Reading an Interface One Edit at a Time: A Nanobody Against PilT

The target is the bacterial twitching motility protein PilT: MNGNRYLLDTNAIIALLRGNQQVLQQLQTSEWLGISIISQLEFLSFSGLSENDREVFDQFLERVEVIGLDPSQGDLIELAIQLRQQSRLPLPDVIIAATAMHANAALITADQELQTIQALMVVAFVP
The binder is a nanobody, numbered like the target straight along its chain, and its starting parent sequence is: DVQLQASGGGSVQAGGSLRLSCVASQNFFNVNYMGWYRQVPGSQRERVALIILFLFFAAGSVEGRFTISRDNAKNSIYLQMNNLKPEDSAVYYCRAIGSSDYWGQGTQVTVSS

Co-folded model of the target and the binder:
């Protein structure tokens, strides 16, 4: 376990904001919280999102590190390329997983396919 | 089982203030998800303010006017409501999620113009 560094995927963010106890328990001792820019895009583009949920998410964004993609991030891009070539994962999932690996963080996810990636540190939860 | 008892509602003129209290029967210090919700008849409960771990959130409609806080020694959470408006009139419920999802019985807030 990478001692208290966590990256949340999109469903983990939703679960946290709705009181999922597994996610809450995992984050009690966190020293660093991050999300991929992909998760920001996915959350904010969901058509079923209430205005109240959006307002809370905007406040959440102020308190976590949002990691984007930049051509100068050669190591992150190379990780994403390798994952894409070695798996059938959708590109959004590849970017999220590579971001967690690059940030030296455990990925909090309920996605069973992401849980099978050997090089990725995963903390699973049930939504 | 944890029981939540909400209190502090009442009638107040617009511009006034109220402080809601919610007391838990036991074991409040392990609860890391708590908040205040409100409901107008015929509508769904809406989230007003929330504490998740050390993070504090408020709905946009009450931002700057309402403040949520907790006092673990008293097993309580509070909602300080300032500059009240008629549209704030509702039944206010406290909620805590720990081993289960616990709700208080609600307290009526009525704001007259």
């Amino acid at each position: 376990m990478n001692g208290n560094r966590y990256l949340l995927d999109t469903n983990a963010i939703i679960a946290l904001l709705r009181g999922n106890q597994q996610v809450l328990q995992q984050l009690q001792t966190s020293e660093w919280l991050g999300i991929s820019i992909i998760s920001q895009l996915e959350f904010l583009s969901f058509s079923g999102l209430s205005e109240n949920d959006r307002e809370v998410f905007d406040q959440f964004l102020e308190r976590v590190e949002v990691i984007g993609l930049d051509p100068s991030q050669g190591d992150l891009i190379e990780l994403a390329i390798q994952l894409r070539q070695q798996s059938r994962l959708p590109l959004p999932d590849v970017i999220i997983a590579a971001t967690a690996m690059h940030a030296n963080a455990a990925l909090i996810t309920a996605d069973q396919e992401l849980q099978t990636i050997q090089a990725l540190m995963v903390v699973a939860f049930v939504p | 089982d944890v029981q939540l008892q909400a209190s502090g509602g009442g009638s107040v003129q617009a511009g006034g203030s109220l402080r809601l209290s919610c007391v838990a029967s036991q074991n409040f210090f392990n609860v890391n998800y708590m908040g205040w919700y409100r409901q107008v008849p015929g509508s769904q409960r809406e989230r007003v303010a929330l504490i998740i771990l050390f993070l504090f959130f408020a709905a946009g409609s009450v931002e700057g006017r309402f403040t949520i806080s907790r006092d673990n020694a008293k097993n309580s959470i509070y909602l300080q409501m300032n500059n009240l408006k008629p549209e704030d009139s509702a039944v206010y419920y406290c909620r805590a999620i720990g081993s289960s999802d616990y709700w208080g019985q609600g307290t009526q807030v009525t704001v007259s113009s």
Every structure and every binding outcome described here comes from computer prediction, not from a laboratory measurement.

Were the nanobody to carry Asn32Trp, how would it fare against the target relative to the parent sequence? Likely much worse, by the model's estimate. Residue 32 sits in CDR1, the first of the binder's three variable loops, where Asn32 packs against the target's Gln28. With tryptophan there, the model no longer settles on a dependable placement of the binder, so no new contacts can be read. One plausible reason is size: tryptophan is far bulkier than asparagine and may not fit beside Gln28. The parent sequence keeps Asn32.

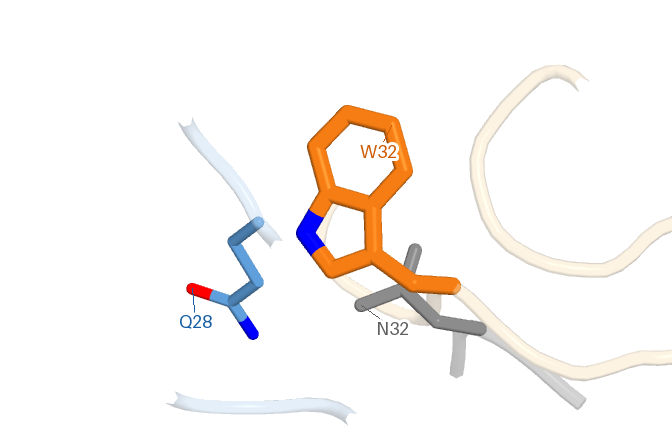
Close-up of the Asn32Trp edit near the target's Gln28, with the old side chain in gray, the new one in orange and the target in blue. These views use one predicted model apiece and draw its polar contacts as dashes; the description keeps to bonds found in a majority of the models.

Quick sanity check on Met34Leu, also in CDR1: gain, loss or wash? A gain, according to the prediction, so the parent sequence now carries Leu34. Neither the old methionine nor the new leucine has a lasting contact with the target. The differences appear elsewhere on the binder: Phe54 now packs on the target's Leu33, and the side chain of Arg95 hydrogen-bonds to the backbone of the target's Arg18. Both side chains at 34 are greasy and similar in size, so any benefit is presumably indirect. The contacts do not show how it arises.

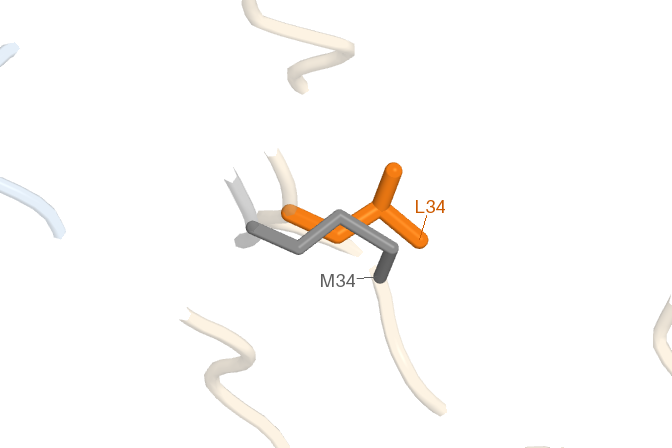
Close-up of the Met34Leu edit, where no target residue is close enough to be drawn.

Would Asn32Ser tighten or loosen the grip on the target? Loosen it, the model predicts. In the current parent sequence, Asn32 both hydrogen-bonds to and packs on the target's Gln28. Serine keeps only a faint touch on Leu24 and Gln28, and the binder's Arg47 also stops packing on the target's Asn52. Serine is polar but shorter than asparagine, so it probably cannot reach Gln28 as well. With tryptophan also disfavored here, asparagine's middling size looks like a reasonable match. Asn32 stays.

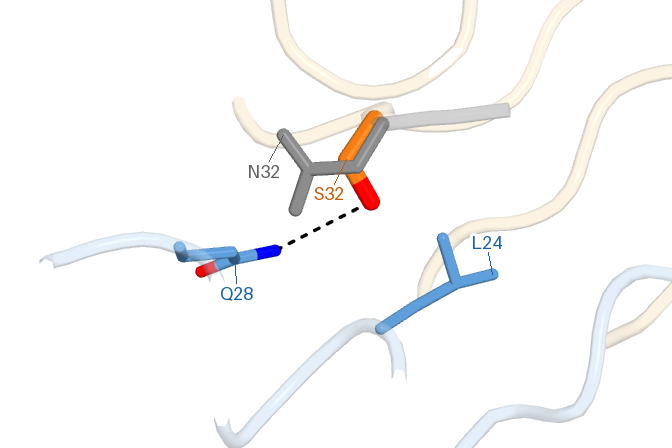
Close-up of the Asn32Ser edit with the target's Leu24 and Gln28.

What consequence does Leu53Tyr have for the binding of the nanobody to the target? Binding is predicted to become much weaker, and the edit is dropped. Residue 53 lies in CDR2, the second variable loop, where leucine packs on the target's Leu24 and Leu27. Tyrosine actually adds local contacts: it packs on those two and on Gln28, and its side chain hydrogen-bonds to the backbone of Leu24. Meanwhile three neighbors lose packing: Arg47 on Asn52, Phe54 on Leu33 and Leu55 on Phe60. A larger, more polar side chain may gain its own contacts at its neighbors' expense.

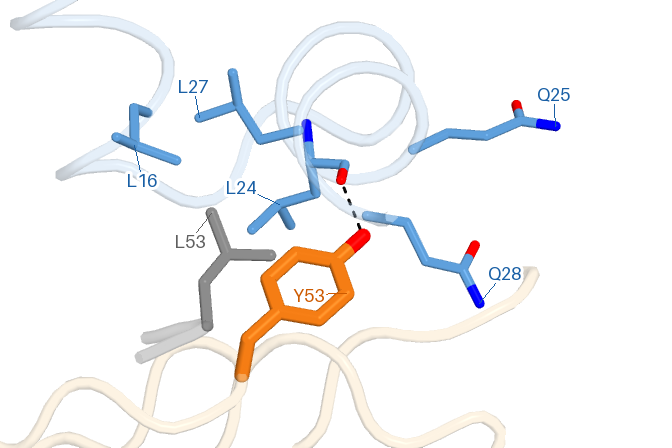
Close-up of the Leu53Tyr edit with the target's Leu16, Leu24, Gln25, Leu27 and Gln28.

Had the designers chosen Tyr33Asp, would the nanobody have held onto the target more firmly? No, much less firmly, the computation suggests. Tyr33, in CDR1, packs on the target's Leu17, Arg18, Gly19 and Leu24, and its side chain hydrogen-bonds to the backbone of Leu17. With aspartate, the model finds no placement it can trust. Aspartate is small and charged, so it presumably cannot replace an aromatic ring lying against leucines, even with the positively charged Arg18 nearby. The parent sequence retains Tyr33.

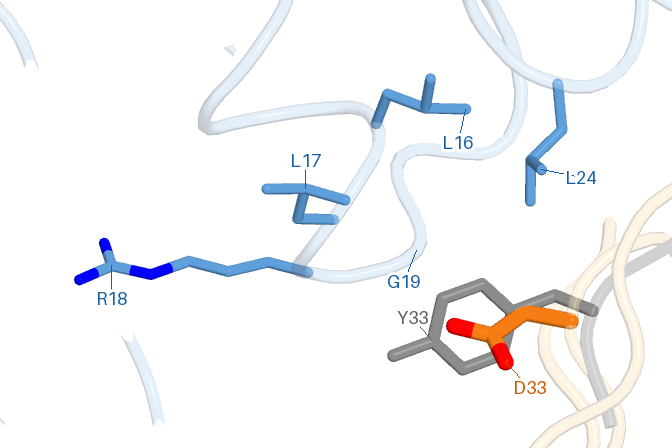
Close-up of the Tyr33Asp edit, laid onto the earlier design's pose, with the target's Leu16, Leu17, Arg18, Gly19 and Leu24.

How would the nanobody fare relative to the parent sequence if it carried Tyr33Ala instead? Again, likely much worse. The tyrosine being replaced is the same one, with its packing on Leu17, Arg18, Gly19 and Leu24 and its hydrogen bond to the Leu17 backbone. Alanine brings no charge, yet the predicted placement is just as unreliable. Its side chain is a single methyl group, too small to cover that surface and unable to form a side-chain hydrogen bond, which probably accounts for the loss. Tyr33 remains in place.

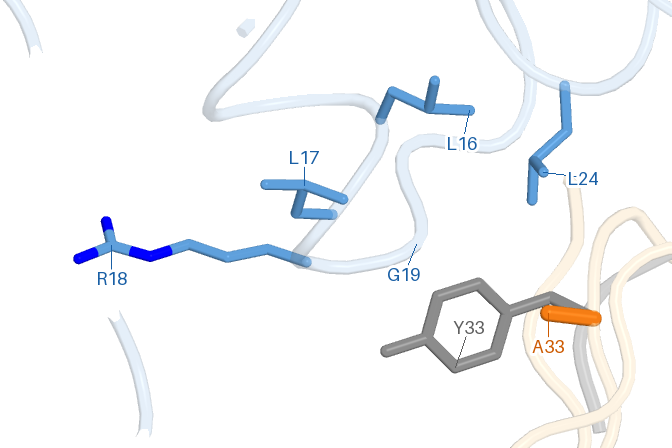
Close-up of the Tyr33Ala edit, laid onto the earlier design's pose, with the target's Leu16, Leu17, Arg18, Gly19 and Leu24.

Asp101Asn is a small change on paper: gain, loss or wash? A large loss, in the model's view. Asp101 is in CDR3, the third variable loop, and makes only a slight touch on the target's Gln21. Asparagine has nearly the same size and shape but no negative charge, and with it the predicted placement falls apart. So weak a contact does not explain so large an effect. The charge may matter in some way the contacts do not reveal. The edit is not kept.

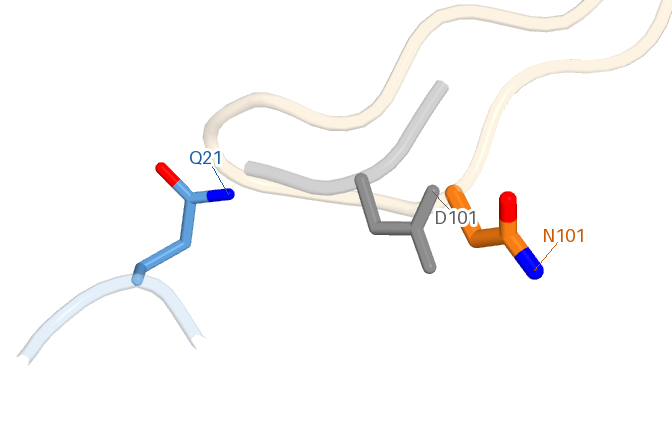
Close-up of the Asp101Asn edit with the target's Gln21.

Would Ser100Gly, one position earlier in CDR3, tighten or loosen the grip? Loosen it, by prediction, though not as drastically as the edit at 101. Serine touches the target's Gln21 only lightly, and so does glycine. The one listed difference is at a distance, where the binder's Phe54 no longer packs on the target's Leu33. Glycine makes a chain more flexible, which could unsettle the loop, but the contacts do not establish this. Ser100 stays in the parent sequence.

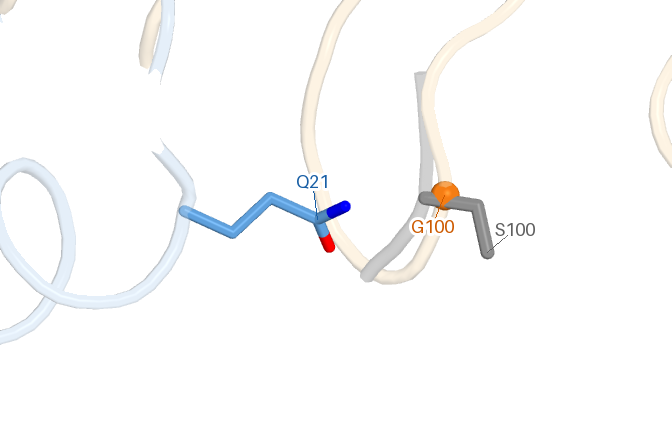
Close-up of the Ser100Gly edit with the target's Gln21.

What consequence does Asp101Ser have for binding? It becomes much weaker, the model estimates, as with asparagine at this position. Asp101's light touch on the target's Gln21 is again the only contact at stake, and again the new side chain leaves no trustworthy placement. Serine and asparagine differ in size, but both are uncharged, so the shared result fits the idea that the negative charge matters. That remains an inference, since no charged partner on the target is seen. Asp101 is retained.

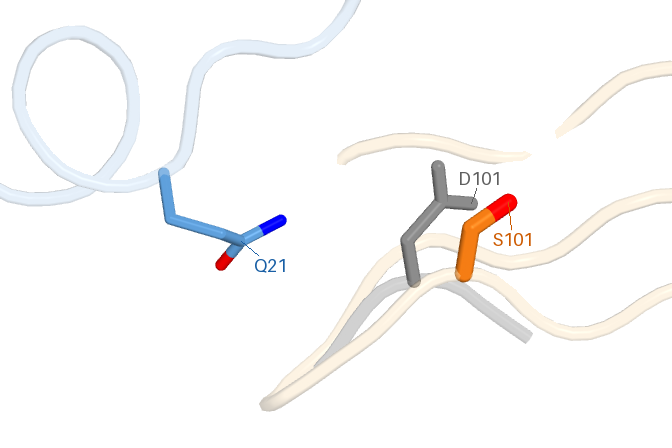
Close-up of the Asp101Ser edit with the target's Gln21.

Had the designers chosen Ile52Gly, would the nanobody have held on more firmly? No, much less firmly, as far as the model can tell. Ile52, in CDR2, packs on the target's Leu16 and Leu17, a greasy side chain against greasy partners. Glycine has no side chain to offer them, and the model cannot place the binder with confidence. Losing that water-avoiding bulk is the likely reason. Ile52 stays.

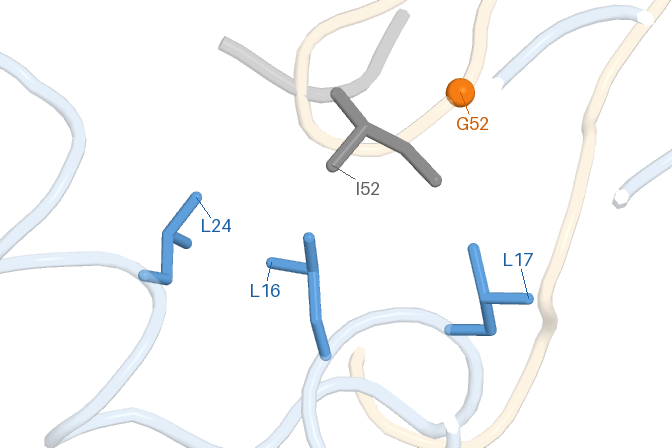
Close-up of the Ile52Gly edit with the target's Leu16, Leu17 and Leu24.

And were the nanobody to carry Ile52Leu, which keeps the grease, how would it compare with the parent sequence? Likely worse, though the predicted drop is smaller than with glycine. Leucine packs on the same two target residues, Leu16 and Leu17. Around it, Arg47 gains a side-chain hydrogen bond to the Leu17 backbone, while Tyr33 loses its packing on Leu17 and Arg95 its hydrogen bond to the Arg18 backbone. Isoleucine and leucine are equal in size but branch differently, so shape may matter here as well as greasiness. Isoleucine is kept.

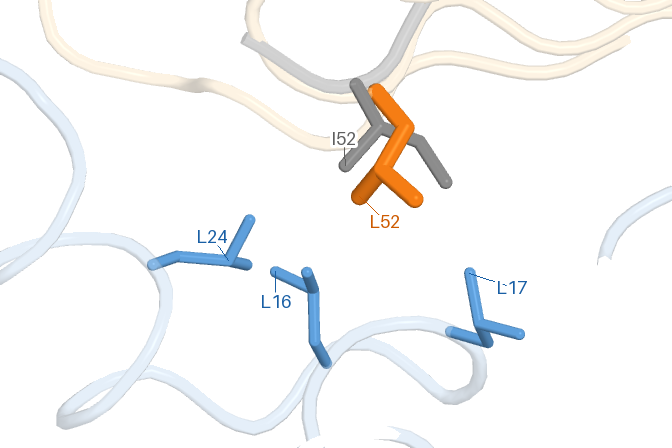
Close-up of the Ile52Leu edit with the target's Leu16, Leu17 and Leu24.

Quick check on Asn30His in CDR1: gain, loss or wash? A loss, the prediction says, and the parent sequence is unchanged. Neither asparagine nor histidine holds a lasting contact with the target. The only listed change is that the binder's Phe54 stops packing on the target's Leu33. How an edit at 30 would cause that is not visible in the contacts, so the result is best left unexplained.

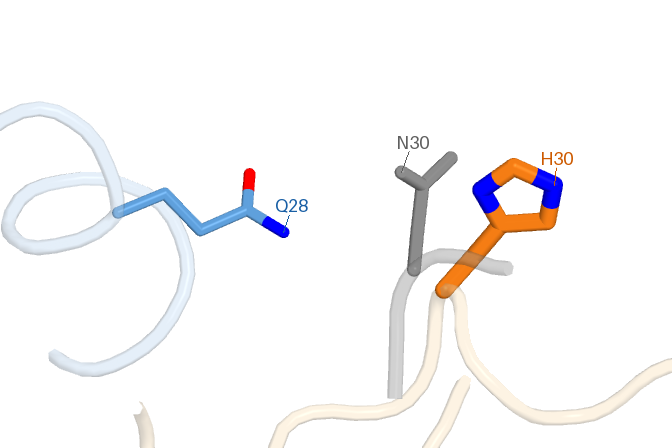
Close-up of the Asn30His edit with the target's Gln28.

Would Phe57Leu, in CDR2, tighten or loosen the grip? Tighten it considerably, by the model's reckoning, and Leu57 joins Leu34 in the parent sequence. Phenylalanine packs on the target's Val56 and Gln59; leucine packs on Gln59 and Arg63. Elsewhere the picture is mixed. Arg47 gains a side-chain hydrogen bond to the Leu17 backbone, and Phe54 now packs on Glu31 and Trp32. In exchange, Leu53 loses its packing on Leu24, and the backbone hydrogen bonds from Ala58 to Gln59 and from Gly60 to Glu55 disappear. A smaller greasy side chain perhaps lets the loop settle better.

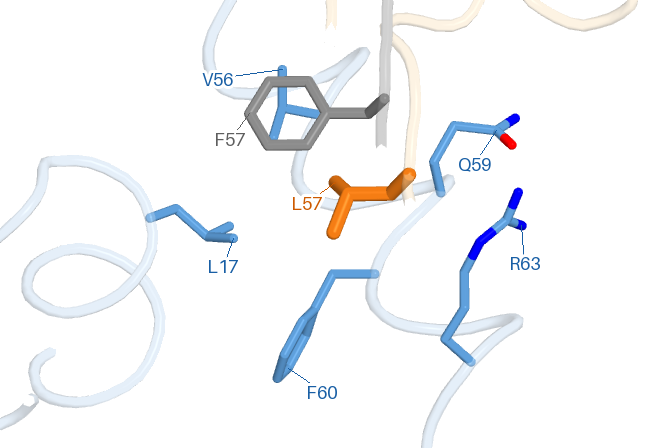
Close-up of the Phe57Leu edit with the target's Leu17, Val56, Gln59, Phe60 and Arg63.

What does Phe54Gly do to binding? It makes it weaker, according to the model. In the new parent sequence, Phe54 of CDR2 packs on the target's Ser30, Glu31, Trp32 and Leu33, and glycine holds none of them steadily. Leu53 picks up packing on Leu16, but Leu55 loses Leu33, Leu57 loses Arg63, and the binder's Glu63 loses its salt bridge with the target's Arg63. The missing aromatic bulk probably explains the local loss. Phe54 is kept.

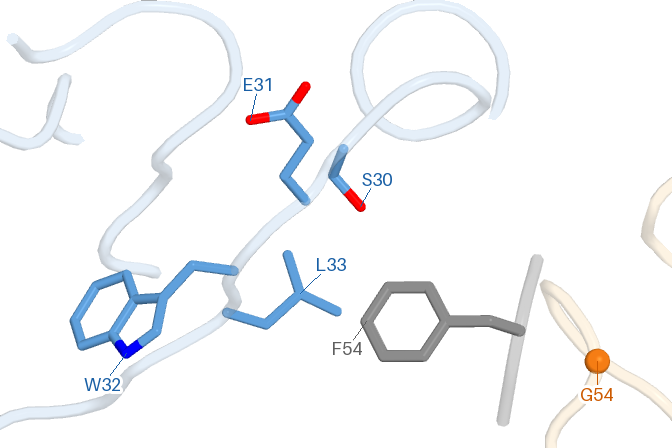
Close-up of the Phe54Gly edit with the target's Ser30, Glu31, Trp32 and Leu33.

Had the designers chosen Tyr33Arg, a long side chain in place of a long side chain, would the hold be firmer? No, much less firm, the computation indicates. Tyr33 still has its packing on Leu17, Arg18, Gly19 and Leu24 and its hydrogen bond to the Leu17 backbone. Arginine yields no reliable placement. Length alone evidently does not suffice, and a positive charge may be unwelcome close to the target's own Arg18. Tyrosine keeps its place.

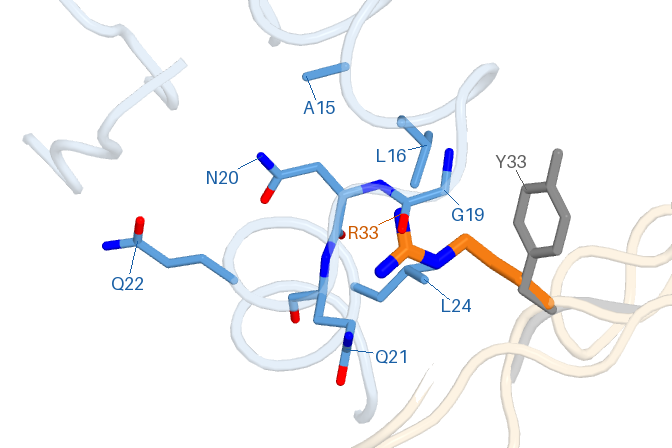
Close-up of the Tyr33Arg edit, laid onto the earlier design's pose, with the target's Ala15, Leu16, Gly19, Asn20, Gln21, Gln22 and Leu24.

How would the nanobody fare with Leu53Phe? Likely on par with the parent sequence, so the edit is not adopted. Leu53 now packs only on the target's Leu27, whereas phenylalanine packs on Leu24, Leu27 and Gln28. Against that, Leu55 loses its packing on Leu33. The gain and the loss may roughly cancel. Phenylalanine lacks tyrosine's polar hydroxyl, which could be why it is better tolerated, but tyrosine was tried before Leu57 was present, so the comparison is not clean.

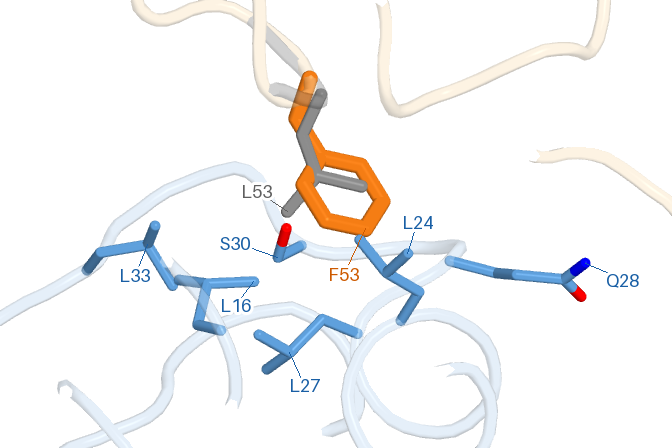
Close-up of the Leu53Phe edit with the target's Leu16, Leu24, Leu27, Gln28, Ser30 and Leu33.

Leu57Tyr puts an aromatic ring back at position 57: gain, loss or wash? A large loss, in the model's estimate. Leucine packs on the target's Gln59 and Arg63. Tyrosine packs on Glu55, Val56 and Gln59 and hydrogen-bonds to Asn52, while Phe54 moves onto Arg63 and Val64 and Leu55 onto Gln59. Lost are Glu46's packing on Asn52 and Arg47's hydrogen bond to the Leu17 backbone, though Arg47 also escapes a like-charge approach to Arg18. As with the original phenylalanine, a bulky ring seems to suit this spot less than leucine. Leu57 stays.

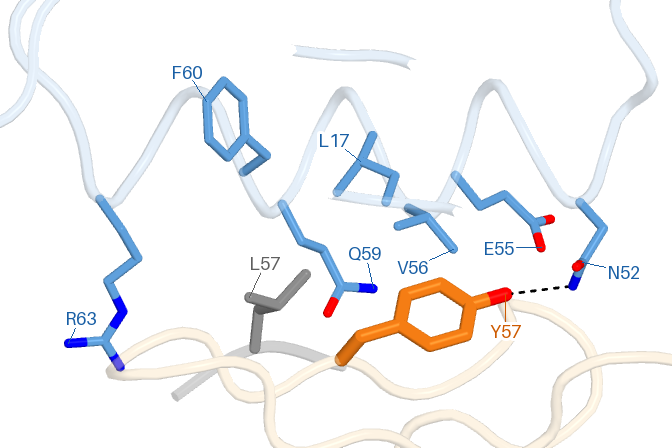
Close-up of the Leu57Tyr edit with the target's Leu17, Asn52, Glu55, Val56, Gln59, Phe60 and Arg63.

Would Tyr33Ile tighten or loosen the grip? Loosen it greatly, the model predicts. The tyrosine's contacts are those already met: packing on Leu17, Arg18, Gly19 and Leu24, plus the hydrogen bond to the Leu17 backbone. Isoleucine is greasy and fairly large, yet it too leaves the placement unreliable. It has neither an aromatic ring nor a polar group to hydrogen-bond with, and either lack could be to blame. The parent sequence holds on to Tyr33.

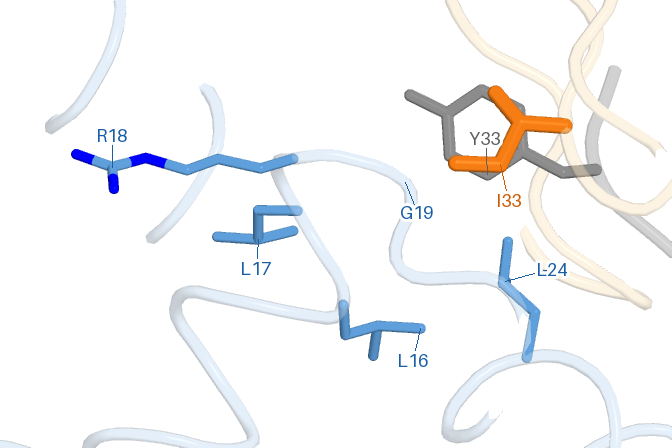
Close-up of the Tyr33Ile edit with the target's Leu16, Leu17, Arg18, Gly19 and Leu24.

What consequence does Phe56Glu, in CDR2, have for binding? It becomes stronger, by prediction, and Glu56 enters the parent sequence. Before and after, residue 56 uses its backbone to hydrogen-bond to the target's Arg63. Elsewhere, Asn32 packs on Leu24 and regains a hydrogen bond to Gln28, and Glu46 trades packing on Asn52 for a hydrogen bond to it. Arg47 loses a backbone hydrogen bond to Asn52 but also its like-charge closeness to Arg18. A negative side chain near the positive Arg63 may help, although no salt bridge between them is seen.

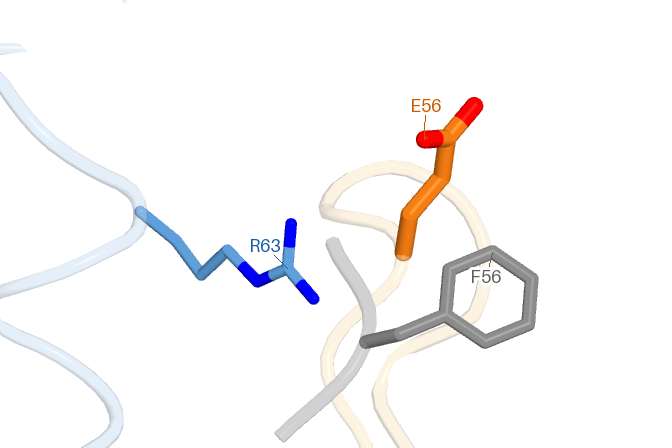
Close-up of the Phe56Glu edit with the target's Arg63.

That last parent sequence is the best design overall. It carries Met34Leu, Phe57Leu and Phe56Glu, and is predicted to bind much better than the starting nanobody: DVQLQASGGGSVQAGGSLRLSCVASQNFFNVNYLGWYRQVPGSQRERVALIILFLELAAGSVEGRFTISRDNAKNSIYLQMNNLKPEDSAVYYCRAIGSSDYWGQGTQVTVSS

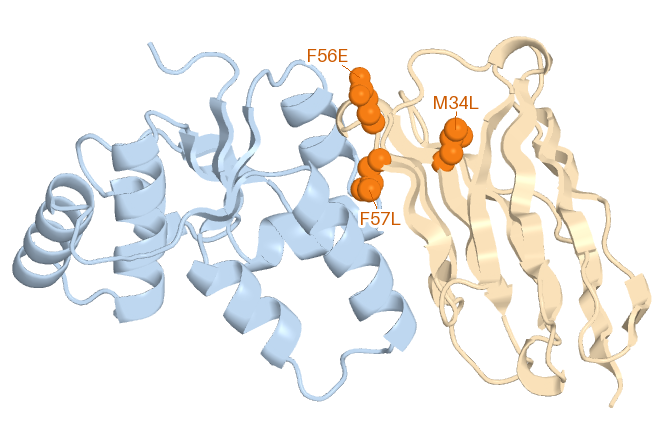
The whole final complex, with the target in pale blue, the nanobody in pale orange and the side chains that differ from the start shown as orange spheres.

What, then, does this target want from a binder? The predictions favor a tyrosine at 33, set against Leu17, Arg18, Gly19 and Leu24; small, charged and purely greasy replacements all fare much worse. Whether the ring or the hydroxyl matters more is untested. Position 32 favors asparagine, able to reach Gln28 without tryptophan's bulk. Position 52 wants a greasy side chain against Leu16 and Leu17, with isoleucine preferred to leucine, and glycine is to be avoided.

Further along CDR2, position 53 accepts leucine or phenylalanine, while tyrosine looks risky. Position 54 favors phenylalanine over glycine, and position 57 favors leucine over either aromatic tried. At 56, glutamate is preferred to phenylalanine, perhaps because of Arg63. Away from the main contacts, the predictions favor leucine at 34, asparagine at 30, serine at 100 and, most strongly, aspartate at 101, for reasons the contacts leave open. The broader lesson is to judge an edit by what its neighbors lose as well as by what it gains: extra contacts at one position do not guarantee a better predicted binder.